# Side-chain swaps in a nanobody against RsmD

The starting design was a 123-residue nanobody modelled against RsmD, a 16S rRNA (guanine(966)-N(2))-methyltransferase from a Planctomycetota bacterium.

Target: MPARARRSARKSSPPGAGGGRDFVEVDTPPRIIGGRLRGRRLAYSGRRDTRPMKHRVREAIFNLVGPAIVGQQAIDLFAGTGALGLEALSRGAARATFLERHFPTADVIRENLATLDVAEQAEVVPANAFLWTRTIPLEKSPAWVAFCSPPYDFYLERADEMRQLIERIMAAAPPESTLVVEADGRFDSSSLPSASTWDVRQYPPAVVAVWRSESQA

Starting nanobody: QVQLQESGGGLVQAGGSLRLSCAASERTPIVVGTGWFRQAPGREREFLAQIDWEGIERYYAESVKDRTTISRDNAKNTVYLEMNNLNADDTGIYFCAAVVLTTGGGPKIIEYWGQGTQVTVSS

In silico complex, binder last:
């Protein structure tokens, strides 16, 4: 697996690196917000479908998750640049798993892990979350904090698949686990499984919903 | 254990074409995705193209997008890379990488790399 296959943004933001119809102009590179890696810059692929989550939304997510991340496994189900999983590591997650099916985007995650010196705490899985959650036995894992932050259109264009994904994760959650769903204003939070058990907050243009499995007795 | 075998390399004239194959050594339950990379002498490995099993989606590096096609034959468990209008800058070792869901010893998703096949473009 190439650790440094990407030619984009950081070393030489060449117009041709991953450029084309999916290329997004560089505004402000994402940064780690809190924890031991606070302020560190993250590389990204420049692809349209991997745009970094806004700083404000990431901050809100981790405020809602709170100290539950410390010592737990983080799972970034639609990792993109990996900002959520990397933030989790900075804030004390013991390990992070990053799901990203696009090989060059997964390589950007690996680059960030190496640059931040956290690669030994991480696994990058170049597969999509729909397959991964059907096949990997999440119920046999230690408690986790999982982030479900797909492209917003998935909640409309692939609504049934998203609902089934969320249901599978909730059904497989060990005690003390957390699931975070991030969507936009088009999302109908009443469609969430067991909707009344979710803590739903508005951070326009985003909507963040947090669910926690039952605590051990 | 899955082994990947690249084939179809060799000497090609400038302006010509290549067609590389990436075949898995044994039947696997699911090949989740397959990508092609290359490495020119003294350079870092470069992504070329990828095909995603579940979406039947194809991704291409912009530098080669206009002259490259990735495809697959699920019955043969083989992925193909075709590239046209070759030039000297296309010389290098071409690697395939595949992501495989295995079920032996419990389900895992594992990335495998082939050994590579040399492509040399002559003038």
């Amino acid at each position: 697996m190439p650790a440094r296959a990407r030619r984009s943004a950081r070393k030489s933001s060449p117009p041709g690196a991953g450029g084309g119809r999916d290329f997004v102009e560089v505004d402000t590179p994402p940064r780690i917000i809190g924890g031991r890696l606070r302020g560190r810059r993250l590389a990204y692929s420049g692809r349209r479908d991997t745009r970094p989550m806004k700083h404000r939304v990431r901050e809100a997510i981790f405020n809602l998750v709170g100290p539950a991340i410390v010592g737990q496994q983080a799972i970034d189900l639609f990792a993109g640049t990996g900002a959520l999983g990397l933030e989790a590591l900075s804030r004390g997650a013991a390990r992070a798993t990053f799901l990203e099916r696009h090989f060059p985007t997964a390589d950007v995650i690996r680059e960030n892990l190496a640059t931040l010196d956290v690669a030994e705490q991480a696994e990058v899985v170049p597969a999509n979350a729909f397959l991964w959650t059907r096949t990997i036995p999440l119920e046999k894992s230690p408690a986790w904090v999982a982030f479900c932050s797909p492209p917003y259109d998935f909640y409309l264009e692939r609504a049934d698949e998203m609902r089934q994904l969320i249901e599978r994760i909730m059904a497989a959650a060990p005690p003390e686990s957390t699931l975070v769903v991030e969507a936009d204003g088009r999302f109908d939070s009443s469609s969430l499984p067991s909707a009344s058990t979710w803590d739903v907050r508005q951070y326009p243009p985003a909507v963040v919903a947090v669910w926690r499995s039952e605590s051990q007795a | 254990q899955v082994q990947l075998q690249e084939s179809g390399g060799g000497l090609v004239q400038a302006g010509g074409s290549l067609r590389l194959s990436c075949a898995a050594s044994e039947r696997t339950p699911i090949v989740v995705g397959t990508g092609w990379f290359r490495q020119a002498p003294g350079r870092e490995r470069e992504f070329l193209a990828q095909i995603d099993w579940e979406g039947i989606e194809r991704y291409y590096a912009e530098s080669v997008k206009d002259r490259t096609t990735i495809s697959r034959d699920n019955a043969k468990n083989t992925v193909y890379l075709e590239m046209n209008n070759l030039n000297a800058d296309d010389t290098g070792i071409y690697f395939c990488a595949a992501v495989v869901l295995t079920t032996g010893g419990g389900p895992k998703i594992i990335e495998y790399w082939g050994q590579g096949t040399q492509v040399t473009v002559s003038s």

Numbering runs sequentially along each chain, without an antibody scheme. The binder's F37, F47, Q50 and V99 gathered around target F103, while D52 and E57 in CDR2 formed salt bridges with target R101. In CDR3, I109 lay against target V125, A127 and W132, L101 and P107 rested on target T135, and E111 paired with target R110.

All structures and outcomes here were computed, and none was tested in the laboratory. Each mutant was built on and compared with the best design up to that point, called the parent sequence.

## Y59F/L101Y

Binder Y59 touched target H102, and binder L101 touched target T135. Predicted binding was essentially unchanged, so the parent sequence stayed. Both contacts survived a shift in pose, and Y101 added a hydrogen bond to the backbone of target T135, with no evident net benefit.

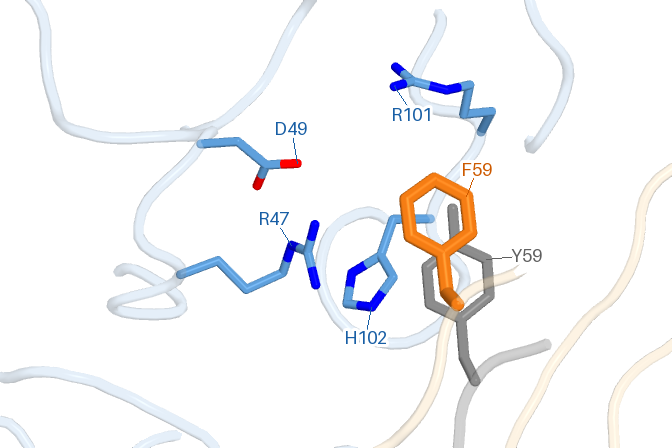
Y59F near target R101 and H102, with the old side chain gray, the new one orange and target residues blue. Only one of the repeated predictions is pictured each time, with dashes for its possible hydrogen bonds; only those that persist from model to model count as bonds in the text.

## W53R/I109L

Binder W53 had no stable contact, whereas I109 met target V125, A127 and W132. Predicted binding was stronger, and both swaps were carried forward. The binder repositioned, with L109 on target V125 and W132 and R53 still lacking a partner. Neither L109 nor binder V32 now packed against target A127, so the contacts did not explain the gain.

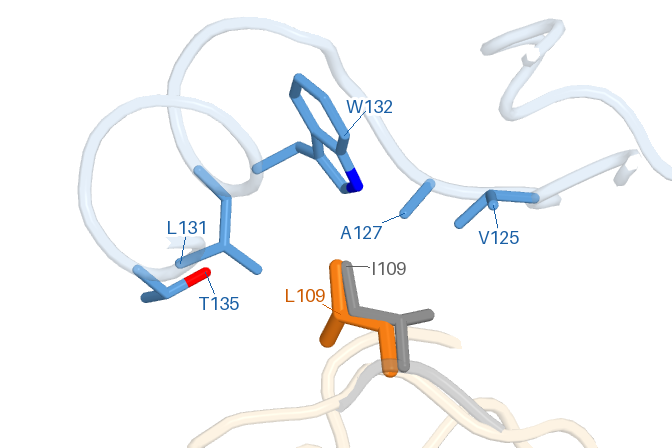
I109L beside target V125, A127 and W132.

## G35E/V99N

Binder G35 grazed target F103, and V99 sat against target F103 and P126. The pair was expected to hurt binding badly and was dropped. The mutant could not be placed reliably on the target. Polar groups, one of them charged, probably suited the surroundings of a phenyl ring poorly.

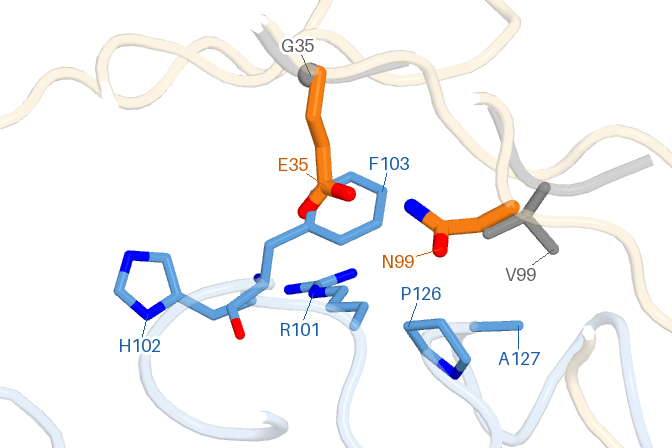
V99N and G35E overlaid on the parent's pose, near target F103 and P126.

## Y59L/L101F

Binder Y59 and L101 still rested on target H102 and T135, respectively. This mutant was set aside with weaker predicted binding. L59 touched target R101 and H102, and F101 touched target W132 and T135. The pose moved, however, and binder L109 lost target W132, which may have outweighed the additions.

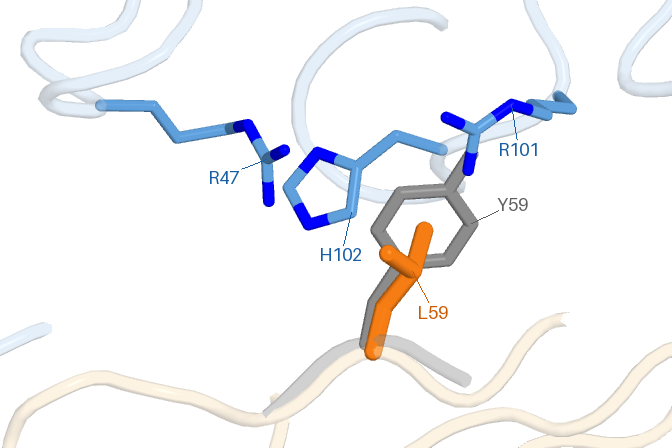
Y59L near target R47, R101 and H102, with the old binder overlaid on the new pose.

## P107E/E111S

Binder P107 leaned on target T135, while E111 paired with target R110 and touched target P126. Predicted binding weakened, and neither swap was kept. E107 only brushed target T135 and I136, and S111 scarcely reached target P126. Losing the salt bridge, the proline's packing or both could account for the result.

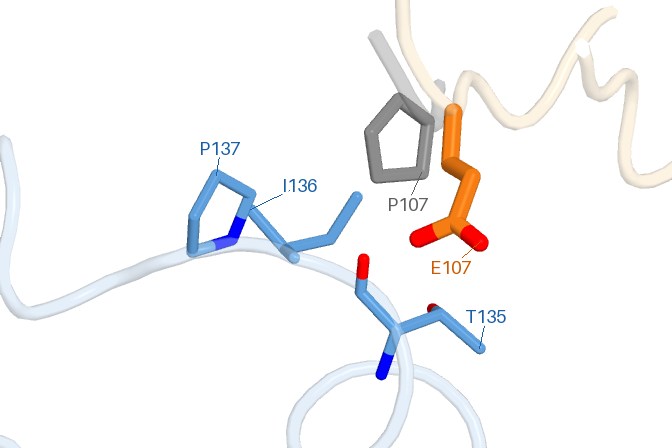
P107E beside target T135, I136 and P137.

## L101A/P107A

Binder L101 and P107 both lay against target T135. Trimming them to alanine was expected to hurt, so the parent sequence stood. Only glancing contacts remained, suggesting that methyl groups covered too little of this surface. Removing proline may also have loosened the loop.

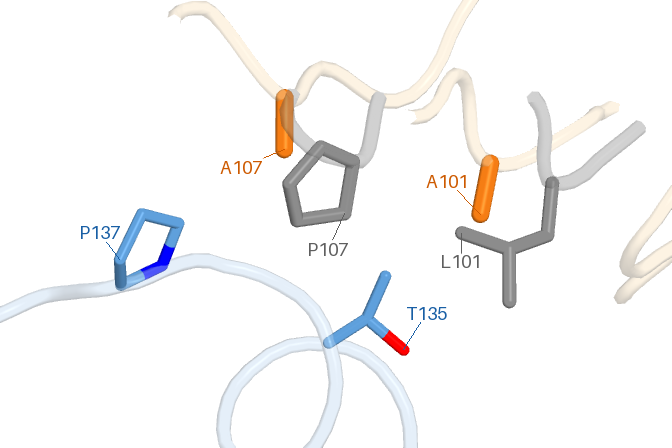
P107A and L101A near target T135 and P137.

## G33N/E54D

In the parent sequence, neither G33 nor E54 held a steady target contact. The swaps strengthened predicted binding and were retained. In an adjusted pose, N33 hydrogen-bonded to the backbone of target R101 and P126 and packed against target F103. D54 found no partner, making the new amide the likelier contributor, though it was not tested alone.

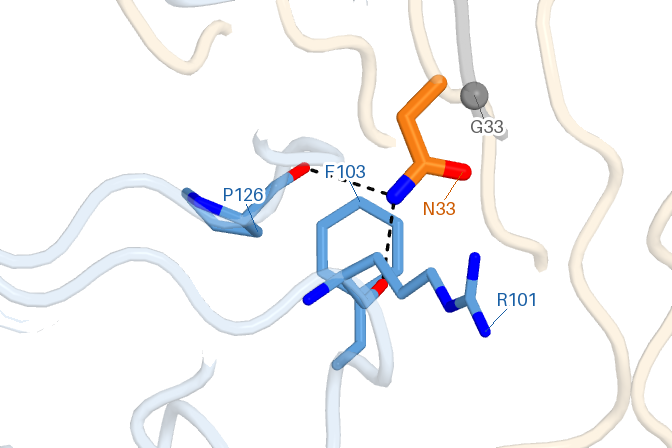
G33N among target R101, F103 and P126.

## P29G/V100F/T103R/L109F

Of these binder residues, only L109 consistently touched the target, at V125 and W132. The combination was expected to help and became the parent sequence. F109 kept those contacts and extended to target A127, L131 and I136, while the other new residues made no lasting contact. The larger ring plausibly covered this hydrophobic patch better, although the accompanying swaps could have influenced loop shape.

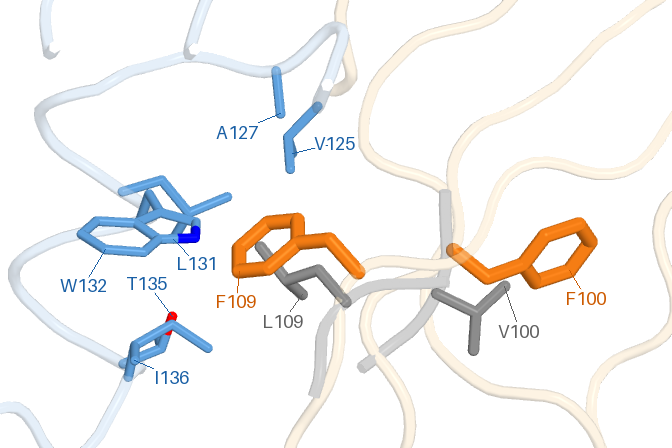
L109F and V100F with target V125, A127, L131, W132 and I136.

## L101T/E111W

Binder L101 contacted target T135, and E111 formed the salt bridge to target R110. Predicted binding fell sharply, and the mutant was discarded. T101 hardly reached target T135, and W111 settled on target F103 and P126. As the pose changed, binder P107 gained target I136 but F109 lost target L131. The added packing apparently could not make up for these losses and the missing charge pair.

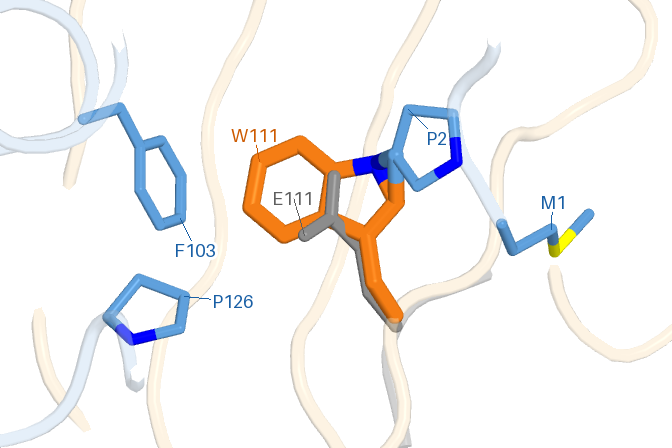
E111W near target F103 and P126, with the old binder overlaid on the new pose.

## L101T/E111V

Binder L101 and E111 again began on target T135 and R110. With weaker predicted binding, this pair was also left behind. T101 skimmed target T135, and V111 touched target P126 without a salt bridge. Because the previous mutant shared L101T, its larger penalty traced to tryptophan versus valine, perhaps because the bulkier group displaced the binder.

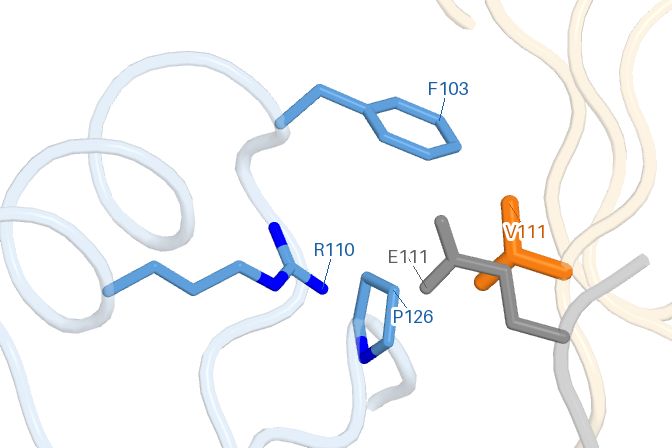
E111V near target F103, R110 and P126.

## G35L/F109Y

Binder G35 lay just within reach of target F103, and F109 covered the hydrophobic patch around target W132. Predicted binding was much weaker, so the parent sequence remained. Y109 gained a hydrogen bond to target T135 but lost target L131. L35 met target F103 in a shifted pose, while binder N33, F47 and Q50 stopped packing against that ring. Leucine probably took up space the ring needed.

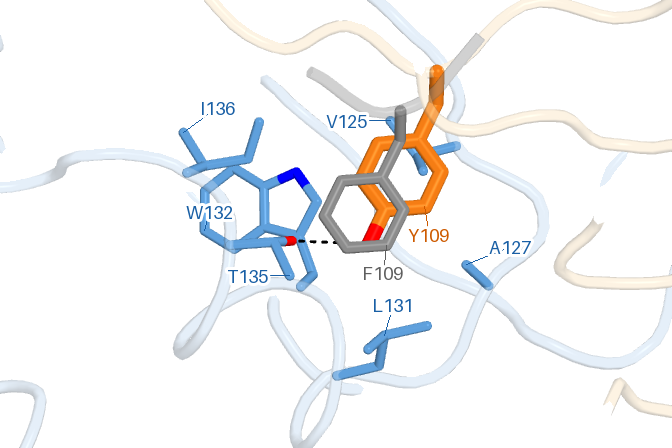
F109Y among target V125, L131, W132 and T135.

## Y59A/L101I

By now binder Y59 hydrogen-bonded to target R101 as well as touching H102, and binder L101 remained on target T135. The swaps made little difference to predicted binding and were not adopted. A59 had only faint contact with target H102, while I101 reached target L131 and T135. Either the tyrosine contributed little or the isoleucine offset its loss.

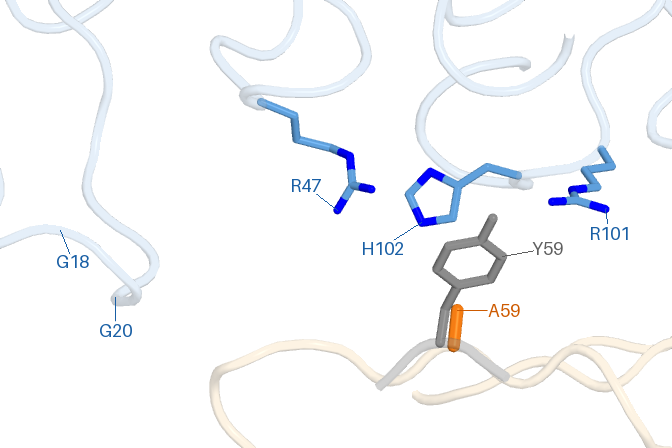
Y59A near target R47, R101 and H102.

## N33V/Y59L/V99Y/F109M

Binder N33 bonded to the target backbone, and Y59 met target R101 and H102. V99 touched target F103 and P126, and F109 covered the hydrophobic patch. Together the swaps were expected to hurt greatly, and none was kept. In the altered pose, V33 and L59 lacked the old hydrogen bonds. M109 retained only target V125 from the patch, though it added a backbone hydrogen bond with target E123. Y99 bonded to target R110, which lost its salt bridge to binder E111. Any of these losses could have mattered.

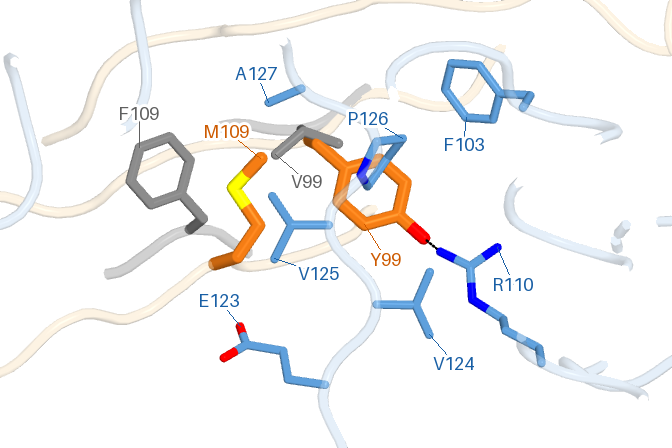
F109M and V99Y near target F103, R110, E123 and V125, with the old binder overlaid on the new pose.

## N33T/R58G/P107I/K108N

Binder N33 bonded to the backbone of target R101 and P126, and P107 touched target T135 and P137. R58 and K108 had no regular partners. Predicted binding declined, leaving the parent sequence in place. T33 kept only target F103, and I107 only target T135. The pose shifted, and binder D52 replaced E57 opposite target R101. Threonine may have been too short to reproduce the amide's hydrogen bonds.

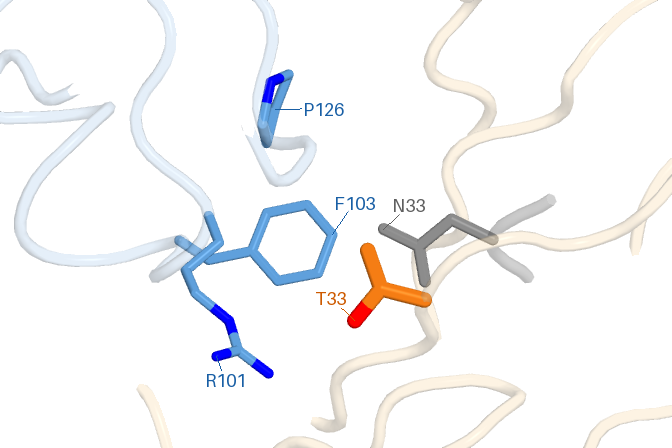
N33T among target R101, F103 and P126.

## N33I/P107R

These swaps again replaced the binder's backbone-bonding N33 and the proline resting on target T135 and P137. The mutant was predicted to bind more weakly and was passed over. I33 packed against target R101 and F103, but its side chain could not hydrogen-bond, and R107 kept only target T135. Nonpolar contact seemed a poor substitute for the amide, though losing proline could also have contributed.

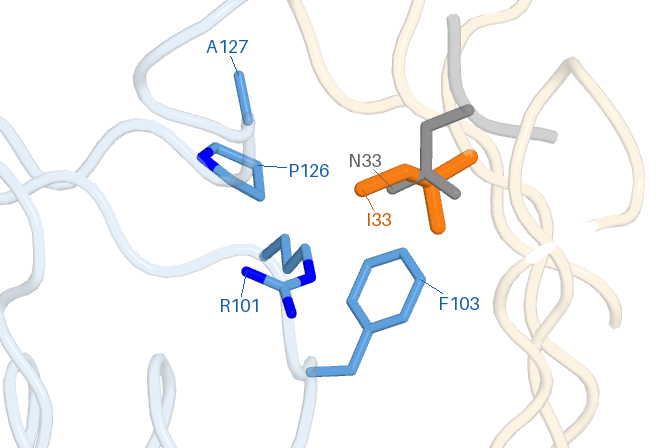
N33I beside target R101, F103, P126 and A127.

## E57D/V99Y

Binder E57 formed salt bridges with target R101 and R158, and V99 sat against target F103 and P126. A large drop in predicted binding ruled out the pair. The shorter D57 reached only target R101. Y99 kept valine's contacts and hydrogen-bonded to target R110, and binder E111 again lost its salt bridge. That recurrence suggested that tyrosine competed with glutamate for the arginine.

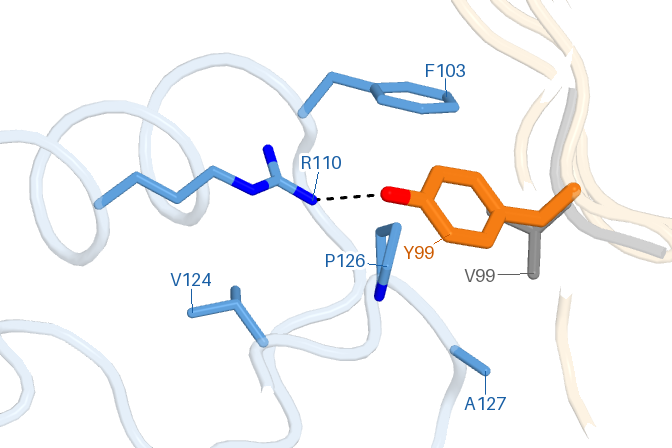
V99Y near target F103, R110 and P126.

## The final design and what the target favored

The best design carried P29G/G33N/W53R/E54D/V100F/T103R/I109F, with position 109 passing through leucine. Its interface was modelled with confidence, and its predicted binding was far stronger than that of the starting design.

Final nanobody: QVQLQESGGGLVQAGGSLRLSCAASERTGIVVNTGWFRQAPGREREFLAQIDRDGIERYYAESVKDRTTISRDNAKNTVYLEMNNLNADDTGIYFCAAVFLTRGGGPKFIEYWGQGTQVTVSS

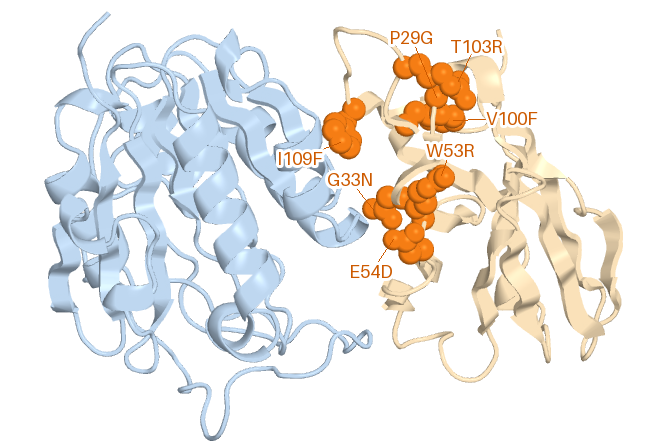
The whole final complex, with the target pale blue, the binder pale orange and side chains that differ from the start as orange spheres.

Because swaps came in groups, the preferences at single positions remain inferences. The predictions favored a snug enclosure for target F103, built from binder F37, F47, Q50 and a compact, nonpolar V99, with G35 leaving room. Amides at binder positions 33 and 50 supplied hydrogen bonds to the nearby target backbone. In CDR3, the favored arrangement put phenylalanine at 109 on the hydrophobic patch around target W132, and proline at 107 on target T135 and P137. Glutamates answered the target's arginines, with binder E111 facing R110 and binder E57 reaching R101 and R158.

Binder positions 59 and 101 tolerated some paired swaps, though not all. The predictions disfavored mutants that filled position 35, put asparagine or tyrosine at 99, replaced N33 or P107, or broke the salt bridge to target R110, even when new contacts formed in exchange.